# Tuning a nanobody against a Paracoccus helix-turn-helix

The starting design was a 118-residue nanobody that sat with its CDR2 against a helix and adjoining loop of the target, while its CDR3 reached toward a second helical stretch. The target was the helix-turn-helix of a DDE superfamily endonuclease from Paracoccus. All structures and binding outcomes here were predicted by computation, not measured.

Target sequence: MSQERIFDRRRSASVARRGHVHAIDRDAFLRRWSLLMIASFSTREQCAVYFDVTYQTSCNWFDGLCRPYGDIVDHAVATLPRYAEIMQGR

Starting nanobody: EVQLVESGGGLVQPGGSLTLSCAASGSLSSFATVAWYRQAPGKKRELVAGINSQGTTFYMDSVKGRFTISRDNAKNSVYLQMNSLRAEDTAVYYCAARLRFGIGYDYWGQGTLVTVSS

In silico complex, binder last:
């Protein structure tokens, strides 16, 4: 009785917390953004020139080390042909 | 209204040099990136070189080491120095630019013809 009740509450709480956490998956976004950059640009320099960012920022994107700001994402959505496929699974 | 005007094209022998200029009618500092594209007859337009506001440059593989892009905001101009020219560099060269808040390359010049022929 007590063991099963505790187990059930822990599973429910875990599912609810997991649901909130899985709404934003930072690591998956970083991986997908890196894949989009690799797929869209022949070099890190081309990417840096295209988005008007530093070479180091472009390198960090390619390596999955940082995220773009929202204005960069908006630009990518509008202009990169493989955005929907890579970022959204379409 | 901003306009881009290319100049400096012409006929040159293989191994020769040309400098292309792209003059902006408005302030060049308004552009985030400027790029040179080229199109040979019957071929798709291709990106040759680009430069952003940070000074980062990009070159396609076939021109790397031969071409140099530069930008002079005080003169509202971007330049493409083309050295060691080859027959395959023959094309109409276009300057294209993107504003800081623009999406994609929205501004294009009319083009300048470069012919590399013996």
């Amino acid at each position: 009785m007590s063991q099963e009740r505790i187990f059930d509450r822990r599973r429910s709480a875990s599912v609810a917390r997991r649901g909130h956490v899985h709404a934003i998956d930072r690591d998956a976004f970083l991986r997908r953004w890196s894949l989009l950059m690799i797929a869209s640009f022949s070099t890190r320099e081309q990417c840096a020139v295209y988005f008007d960012v530093t070479y180091q920022t472009s390198c960090n994107w390619f390596d999955g080390l940082c995220r773009p700001y929202g204005d960069i994402v908006d630009h990518a959505v509008a202009t990169l042909p493989r955005y929907a496929e890579i970022m959204q699974g379409r | 209204e901003v306009q881009l005007v290319e100049s400096g094209g012409g006929l040159v022998q293989p191994g020769g040099s040309l400098t292309l200029s792209c003059a902006a009618s408005g302030s060049l500092s308004s552009f985030a990136t400027v790029a040179w594209y080229r199109q040979a007859p019957g071929k798709k337009r291709e990106l040759v070189a680009g430069i952003n506001s940070q000074g980062t440059t990009f070159y396609m593989d076939s021109v790397k080491g031969r071409f140099t892009i530069s930008r002079d905001n005080a003169k509202n101009s971007v330049y493409l120095q083309m050295n060691s020219l080859r027959a395959e560099d023959t094309a109409v060269y276009y300057c294209a630019a993107r504003l800081r808040f623009g999406i994609g390359y929205d501004y294009w010049g009319q083009g300048t013809l470069v012919t590399v022929s013996s």

Numbering runs sequentially along each chain, without an antibody scheme. In CDR2, Asn52 hydrogen-bonded to the backbone of target Ala48 and Val53, and Ser53 to target Asp52. Binder Gln54, Thr56 and Phe58 covered the surrounding surface, from target Glu45 to Val53. From CDR1, Ala32 rested on target Asp52 and Thr33 on target Val49, while framework Leu47 met target Gln46. In CDR3, Arg98 bonded to the backbone of target Tyr50, and Ile103 and Gly104 engaged target His75.

## A32R/N52F/I103H

As a variant of the starting design, A32R/N52F/I103H was predicted to be a far weaker binder. It could not be placed reliably on the target. Phenylalanine cannot make the side-chain hydrogen bonds of binder Asn52, and arginine needs much more room than Ala32 did, but any of the three changes could have contributed.

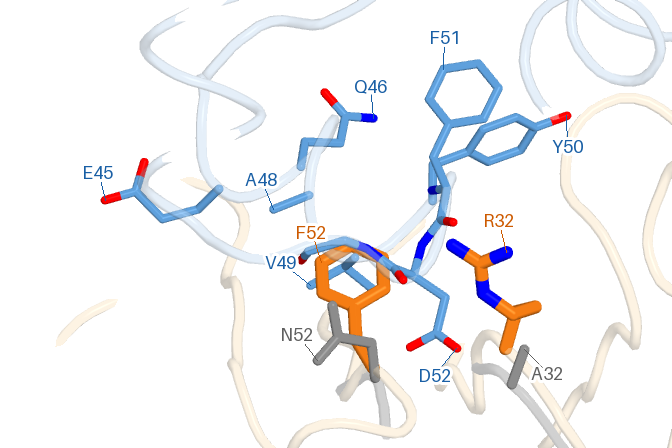
N52F and A32R laid onto the earlier pose, with old side chains in gray, new ones in orange and target residues, including Ala48, Val49, Asp52 and Val53, in blue. Dashes in these pictures mark polar contacts in a single prediction; the description keeps to bonds found in a majority of the models.

## T56V

The T56V variant was compared with the starting design, and its predicted binding was better, making it the current lead. In CDR2, valine lay against target Glu45, Ala48 and Val49, just as threonine had. Swapping a hydroxyl for a methyl kept the branched shape and probably suited this largely nonpolar patch better.

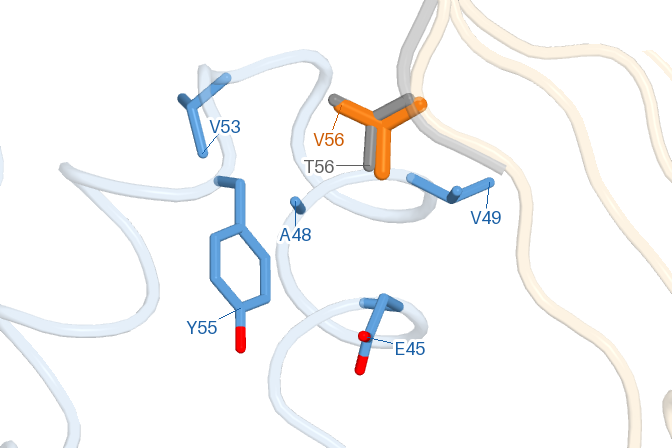
T56V beside target Glu45, Ala48, Val49, Val53 and Tyr55.

## T33V/Q54N/F58S

Carrying T33V/Q54N/F58S, the binder formed a stronger modelled interaction than the current lead, and all three changes were kept. Binder Val33 stayed on target Val49, without the hydrogen bond threonine had made in the lead. Binder Asn54 traded packing on target Val53 and Thr54 for hydrogen bonds to Asp52, and the small Ser58 still met target Glu45 and Gln46.

Elsewhere, binder Arg100 engaged target Phe51 and Asp52, while Leu47 left target Gln46, and Arg98 and Ile103 left target His75. Closer engagement of the target loop may explain the gain, though no single change can be credited.

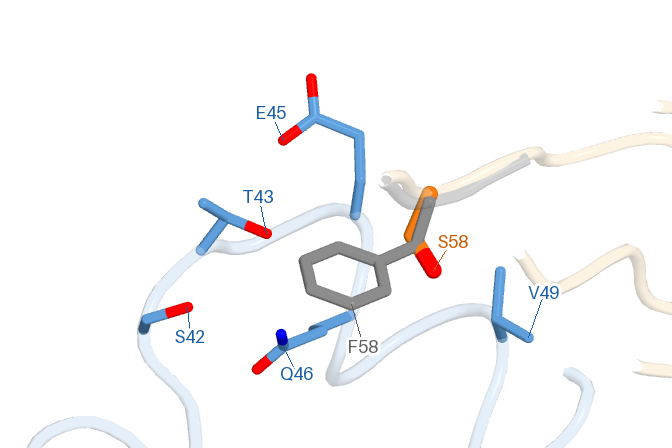
F58S near target Glu45, Gln46 and Val49.

## N52L/I103H

N52L/I103H was predicted to bind far more weakly than the current lead, and no dependable pose emerged. Leucine is about the size of binder Asn52 but lacks the amide that held the target backbone. That is a plausible cause, although binder Ile103, by then resting on target Thr79, was also replaced.

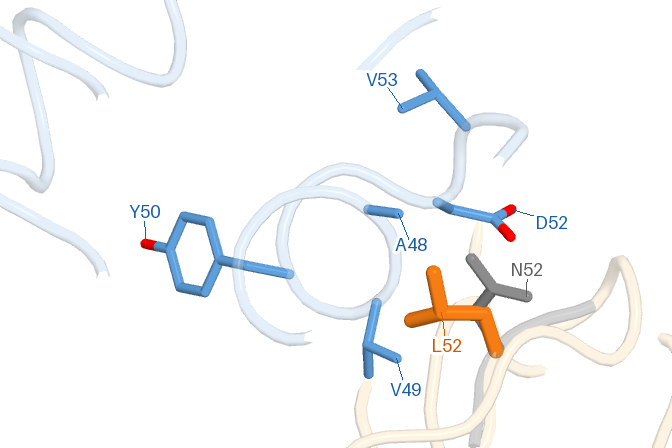
N52L laid onto the earlier pose, near target Ala48, Val49, Asp52 and Val53.

## G50S/S53T

The computed binding of G50S/S53T was about equivalent to that of the current lead, which was retained. Binder Ser50 only grazed target Val49, as glycine had. Binder Thr53 kept serine's hydrogen bonds to target Asp52 and added packing, although Arg100 lost its hold on the target loop. The preserved hydroxyl probably made this swap tolerable.

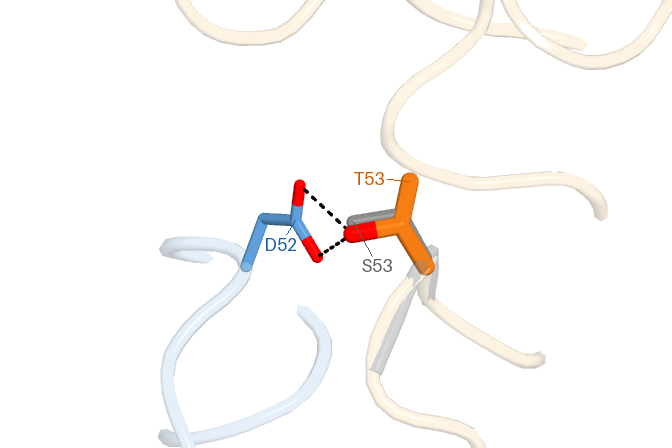
S53T beside target Asp52.

## I51M/R98T/G102H

With I51M/R98T/G102H, the predicted interaction was far weaker than the current lead's. Binder position 51 remained marginal to the interface. In CDR3, the short Thr98 lost arginine's bond to the backbone of target Tyr50, and His102 lost glycine's backbone bond to target His75. Binder Asn54 also let go of target Asp52, suggesting that the disturbance spread beyond CDR3.

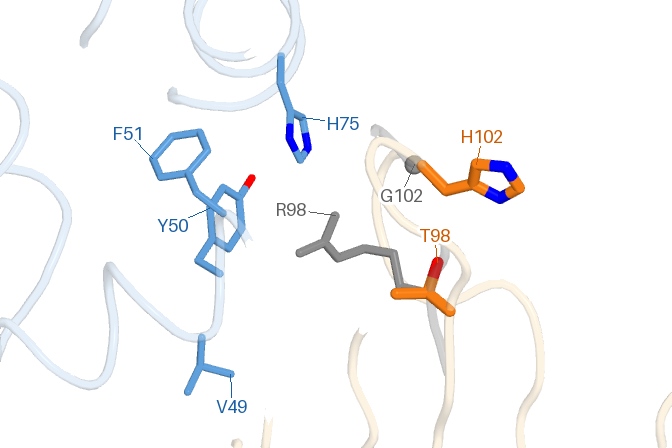
R98T and G102H with target Val49, Tyr50, Phe51 and His75.

## S53D/R98K

As a variant of the current lead, S53D/R98K was a far weaker predicted binder. There was no trustworthy pose to inspect. Aspartate at binder position 53 would face target Asp52, likely replacing a hydrogen bond with charge repulsion, and lysine might not reproduce the bond from Arg98 to target Tyr50.

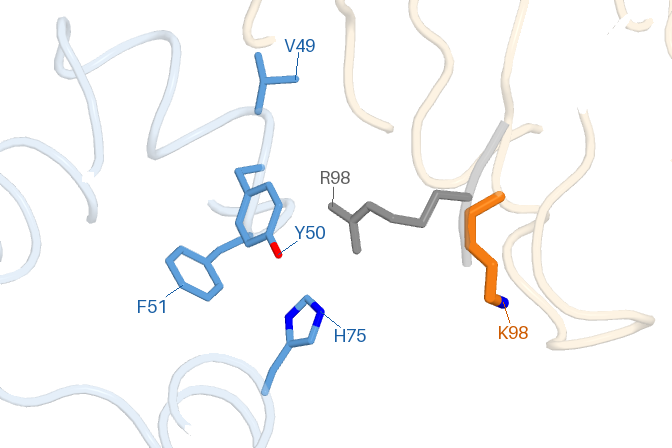
R98K laid onto the earlier pose, near target Tyr50 and His75.

## L99R/G102A

Set against the current lead, L99R/G102A was predicted to bind better, and both changes were carried forward. Binder Arg99, like leucine before it, made no lasting target contact, and Ala102 kept the backbone bond to target His75. The differences lay nearby: binder Arg100 gained a bond to the backbone of target Asp52 and Phe101 reached target Ile72, while Asn54 lost a bond to target Asp52. The pair may have settled CDR3 into a better shape, since alanine is less flexible than glycine and arginine tolerates solvent better than leucine.

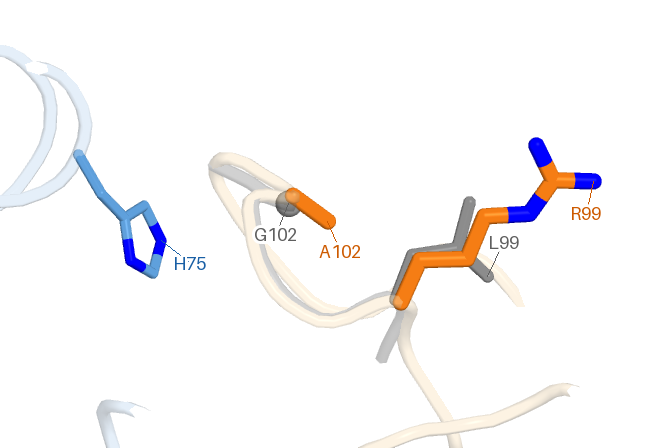
G102A and L99R with target His75.

## N54L/S58T

Carrying N54L/S58T, the binder made a weaker computed interaction than the current lead. Binder Leu54 lay against target Val53 and Thr54, which asparagine had only brushed, and Thr58 added contact with target Val49. The extra packing does not explain the decline, though binder Phe101 did lose target Ile72.

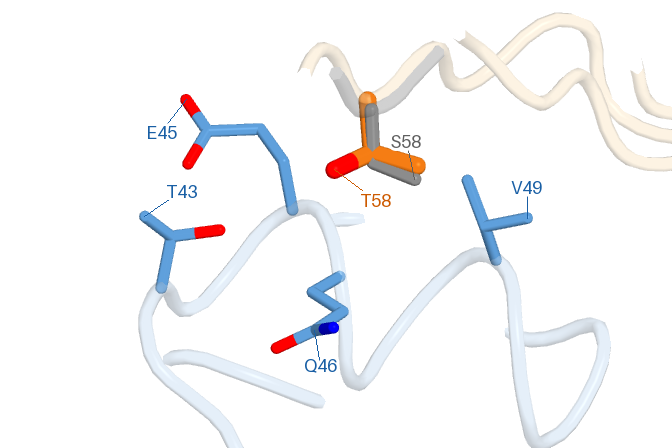
S58T near target Thr43, Glu45, Gln46 and Val49.

## S53M/R100Q

S53M/R100Q was modelled as a weaker binder than the current lead. Binder Met53 kept its backbone bond to target Asp52 but had no hydroxyl to offer it. Binder Gln100 only skimmed target Phe51 and Asp52, whose backbone arginine had bonded. Both changes removed polar contacts with the same loop, and renewed contacts from binder Asn54 apparently did not compensate.

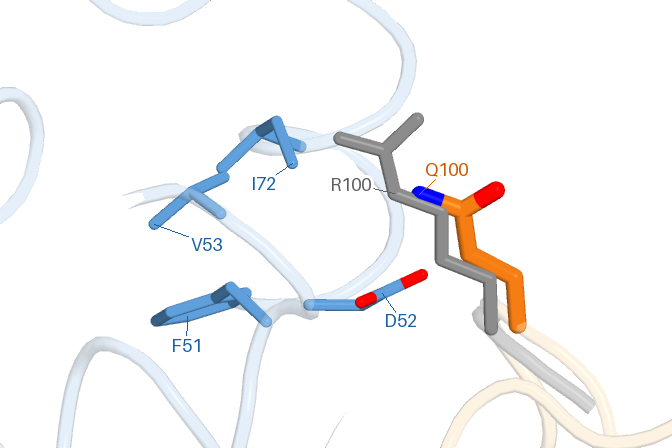
R100Q with target Phe51, Asp52, Val53 and Ile72.

## R100W/F101L

The predicted binding of R100W/F101L was far worse than that of the current lead. Binder Trp100 lost arginine's bonds to the target loop and merely grazed target Asp71. Binder Leu101 held none of the contacts that phenylalanine had made with target Asp71, Ile72 and His75. Hydrophobic bulk alone seemed a poor substitute for a charged donor followed by a flat ring.

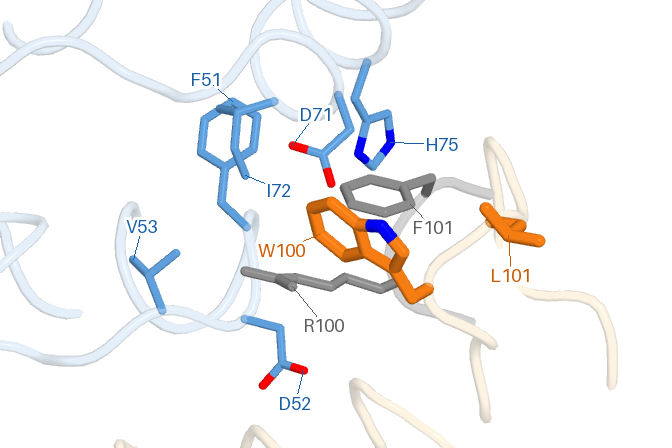
R100W and F101L with target Phe51, Asp52, Asp71, Ile72 and His75.

## I51W/F101T

With I51W/F101T, the modelled interaction was far weaker than the current lead's. Binder Trp51, like isoleucine, hardly reached target Val49, and Thr101 lost the ring's footing on the target helix. Binder Arg100 also came off the target loop, despite gains at Leu47 and Asn54. Phe101 may help position its neighbour, though the bulky tryptophan could have done separate harm.

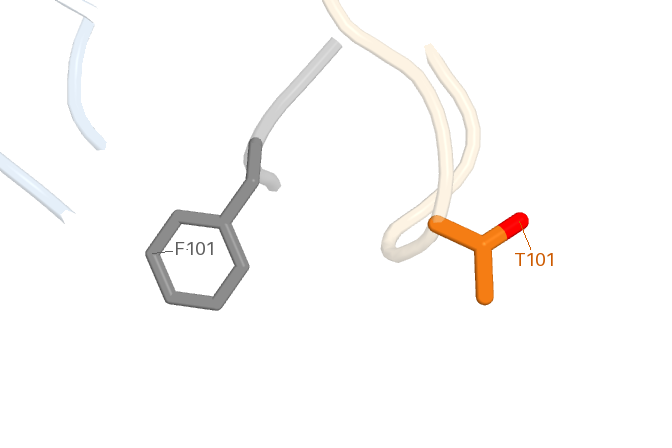
F101T, with the old binder laid onto the new pose.

## S58E/F101N

S58E/F101N was expected to bind more weakly than the current lead. Binder Glu58 kept target Gln46 but exchanged Glu45 for Val49, perhaps avoiding a like charge. Binder Asn101 only brushed target Asp71, and Arg100 again lost the target loop, consistent with the ring supporting that part of CDR3.

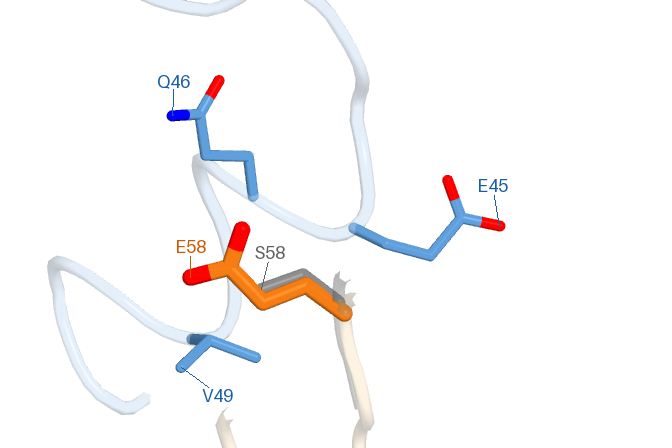
S58E beside target Glu45, Gln46 and Val49.

## V33T/N54H/S58F

Compared with the current lead, V33T/N54H/S58F had worse predicted binding. It restored two starting residues: binder Thr33 still lay on target Val49, and Phe58 added contact there. Binder His54 bonded to the backbone of target Asp52, while Arg100 lost its own bond to that backbone. The contacts give no clear cause, but larger side chains at binder positions 54 and 58 again came without benefit.

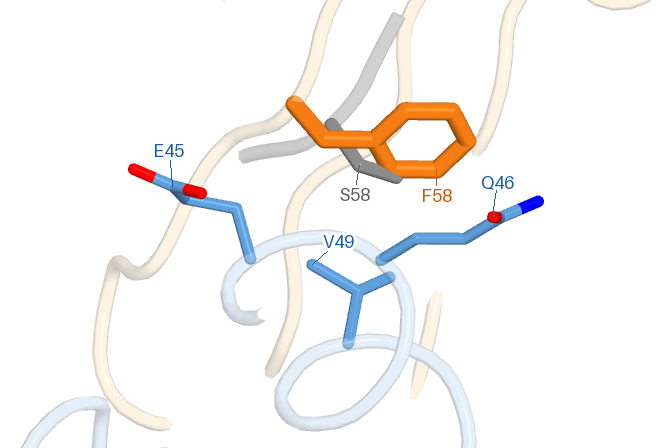
S58F beside target Glu45, Gln46 and Val49.

## A32F/V56W

Carrying A32F/V56W, the binder formed a far weaker predicted interaction than the current lead. Binder Phe32 lost alanine's contact with target Asp52. Binder Trp56 retained target Thr54 and Tyr55 but gave up Glu45, Ala48 and Val49, and binder Val33 also left Val49. The large rings probably did not fit where small side chains had allowed a close approach.

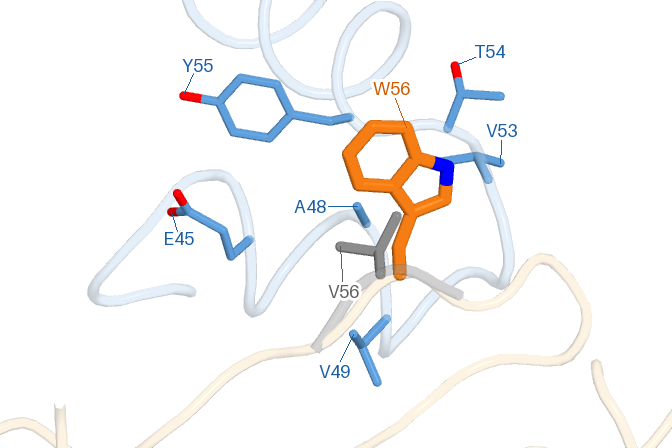
V56W with target Glu45, Ala48, Val49, Thr54 and Tyr55.

## V56W/F101Y

As a variant of the current lead, V56W/F101Y was a weaker computed binder. Binder Trp56 again missed the helical patch that valine had covered. Binder Tyr101 stayed on target His75 and hydrogen-bonded to Asp71, but lost Ile72, and Arg100 lost its bond to the backbone of target Asp52. Tryptophan is a reasonable suspect, so the value of tyrosine alone remained open.

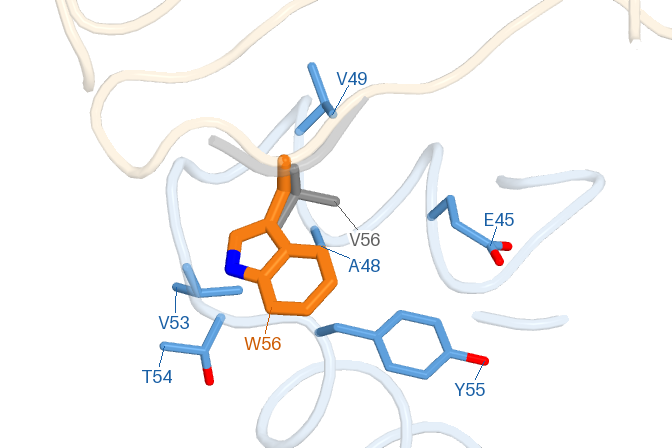
V56W near target Ala48, Val49, Val53, Thr54 and Tyr55.

## R98K

The R98K variant was set against the current lead, and its predicted binding was worse. Binder Lys98 lost the bond to the backbone of target Tyr50, and Arg100 lost target Phe51 and Asp52. This single change showed that positive charge was not enough in the model. Arginine's reach and hydrogen-bond geometry probably helped seat CDR3.

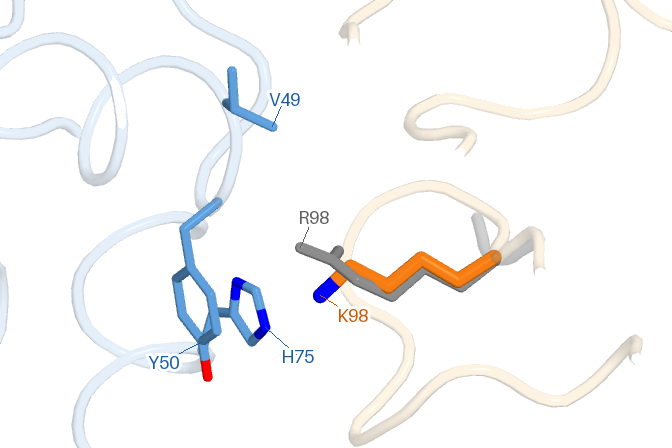
R98K with target Val49, Tyr50 and His75.

## R100F/F101Q/A102H

With R100F/F101Q/A102H, the computed interaction was weaker than the current lead's. Binder Phe100 only grazed target Asp52, while Gln101 and His102 made no persistent contact, so this stretch of CDR3 lost its hold on both target loop and helix. Binder Ile103 regained target His75, which may have softened the loss.

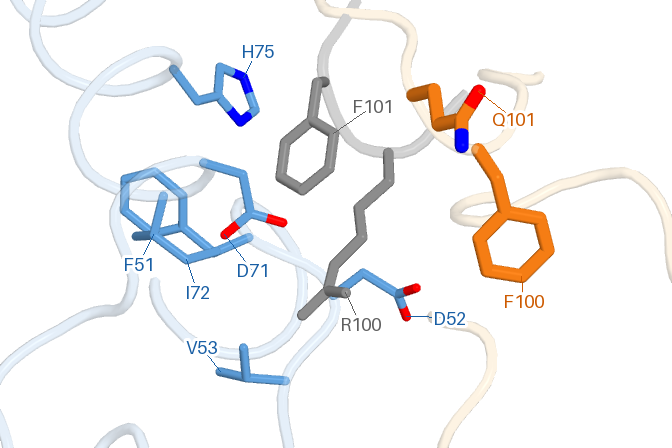
R100F and F101Q with target Phe51, Asp52, Asp71, Ile72 and His75.

## A32R/N52W/S53Y

A32R/N52W/S53Y was predicted to be a far weaker binder than the current lead, and it found no convincing placement. All three original binder residues had been compact and in contact with target Asp52. Enlarging them together likely crowded the loop and disrupted the hydrogen bonds from binder Asn52 and Ser53.

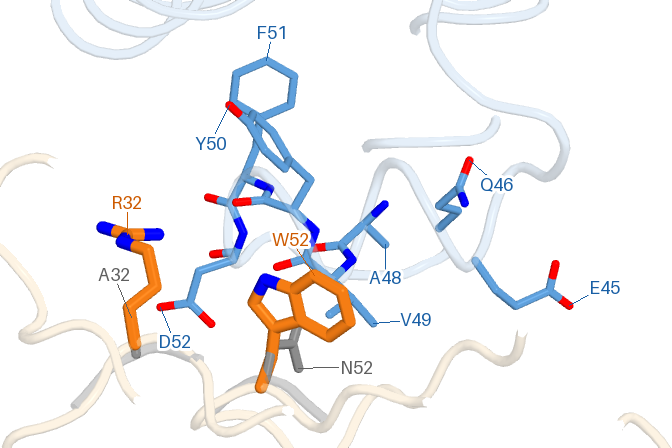
N52W and A32R laid onto the earlier pose, near target Ala48, Val49 and Asp52.

## The final design

The best design was the lead established by L99R/G102A, carrying T33V/Q54N/T56V/F58S/L99R/G102A in all. Its predicted binding was far better than the starting design's, and its interface was modelled with confidence.

Final sequence: EVQLVESGGGLVQPGGSLTLSCAASGSLSSFAVVAWYRQAPGKKRELVAGINSNGVTSYMDSVKGRFTISRDNAKNSVYLQMNSLRAEDTAVYYCAARRRFAIGYDYWGQGTLVTVSS

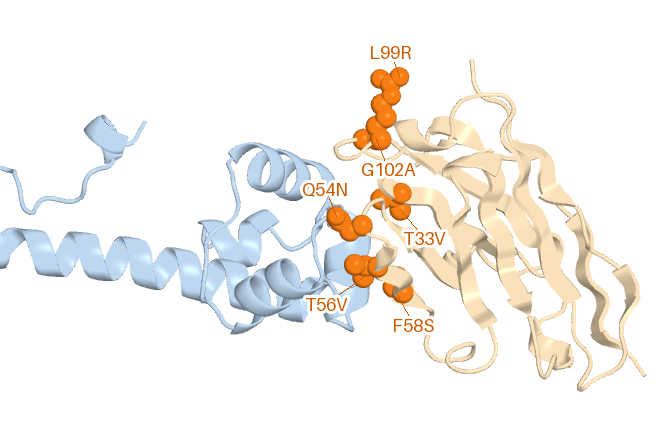
The final complex, with the target in pale blue, the binder in pale orange and side chains that differ from the start as orange spheres.

## What this target wants from a binder

The predictions favored hydrogen-bond donors directed at the target segment from Ala48 to Val53, much of it recognized through its backbone. The binder supplied an amide at Asn52, a small hydroxyl at Ser53 facing target Asp52, and long guanidinium-tipped side chains at Arg98 and Arg100. Around these, the models preferred compact residues: Ala32 on target Asp52, Val33 and Val56 on the patch around target Val49, and Ser58 beside target Glu45 and Gln46. On the other helical stretch, they favored an aromatic ring at binder position 101 against target Asp71, Ile72 and His75, with a small residue at 102 bonding to His75 through its backbone and Ile103 resting on target Thr79.

The predictions went against variants with bulk at binder positions 32, 52, 56 or 102, larger residues at 54 and 58, an acid facing target Asp52, either interface arginine replaced, or the ring at 101 removed. Only T56V and R98K were tested alone, so the other preferences are inferences from combined changes. Overall, the models favored a close fit that preserved the hydrogen bonds to the target backbone over extra packing from larger side chains.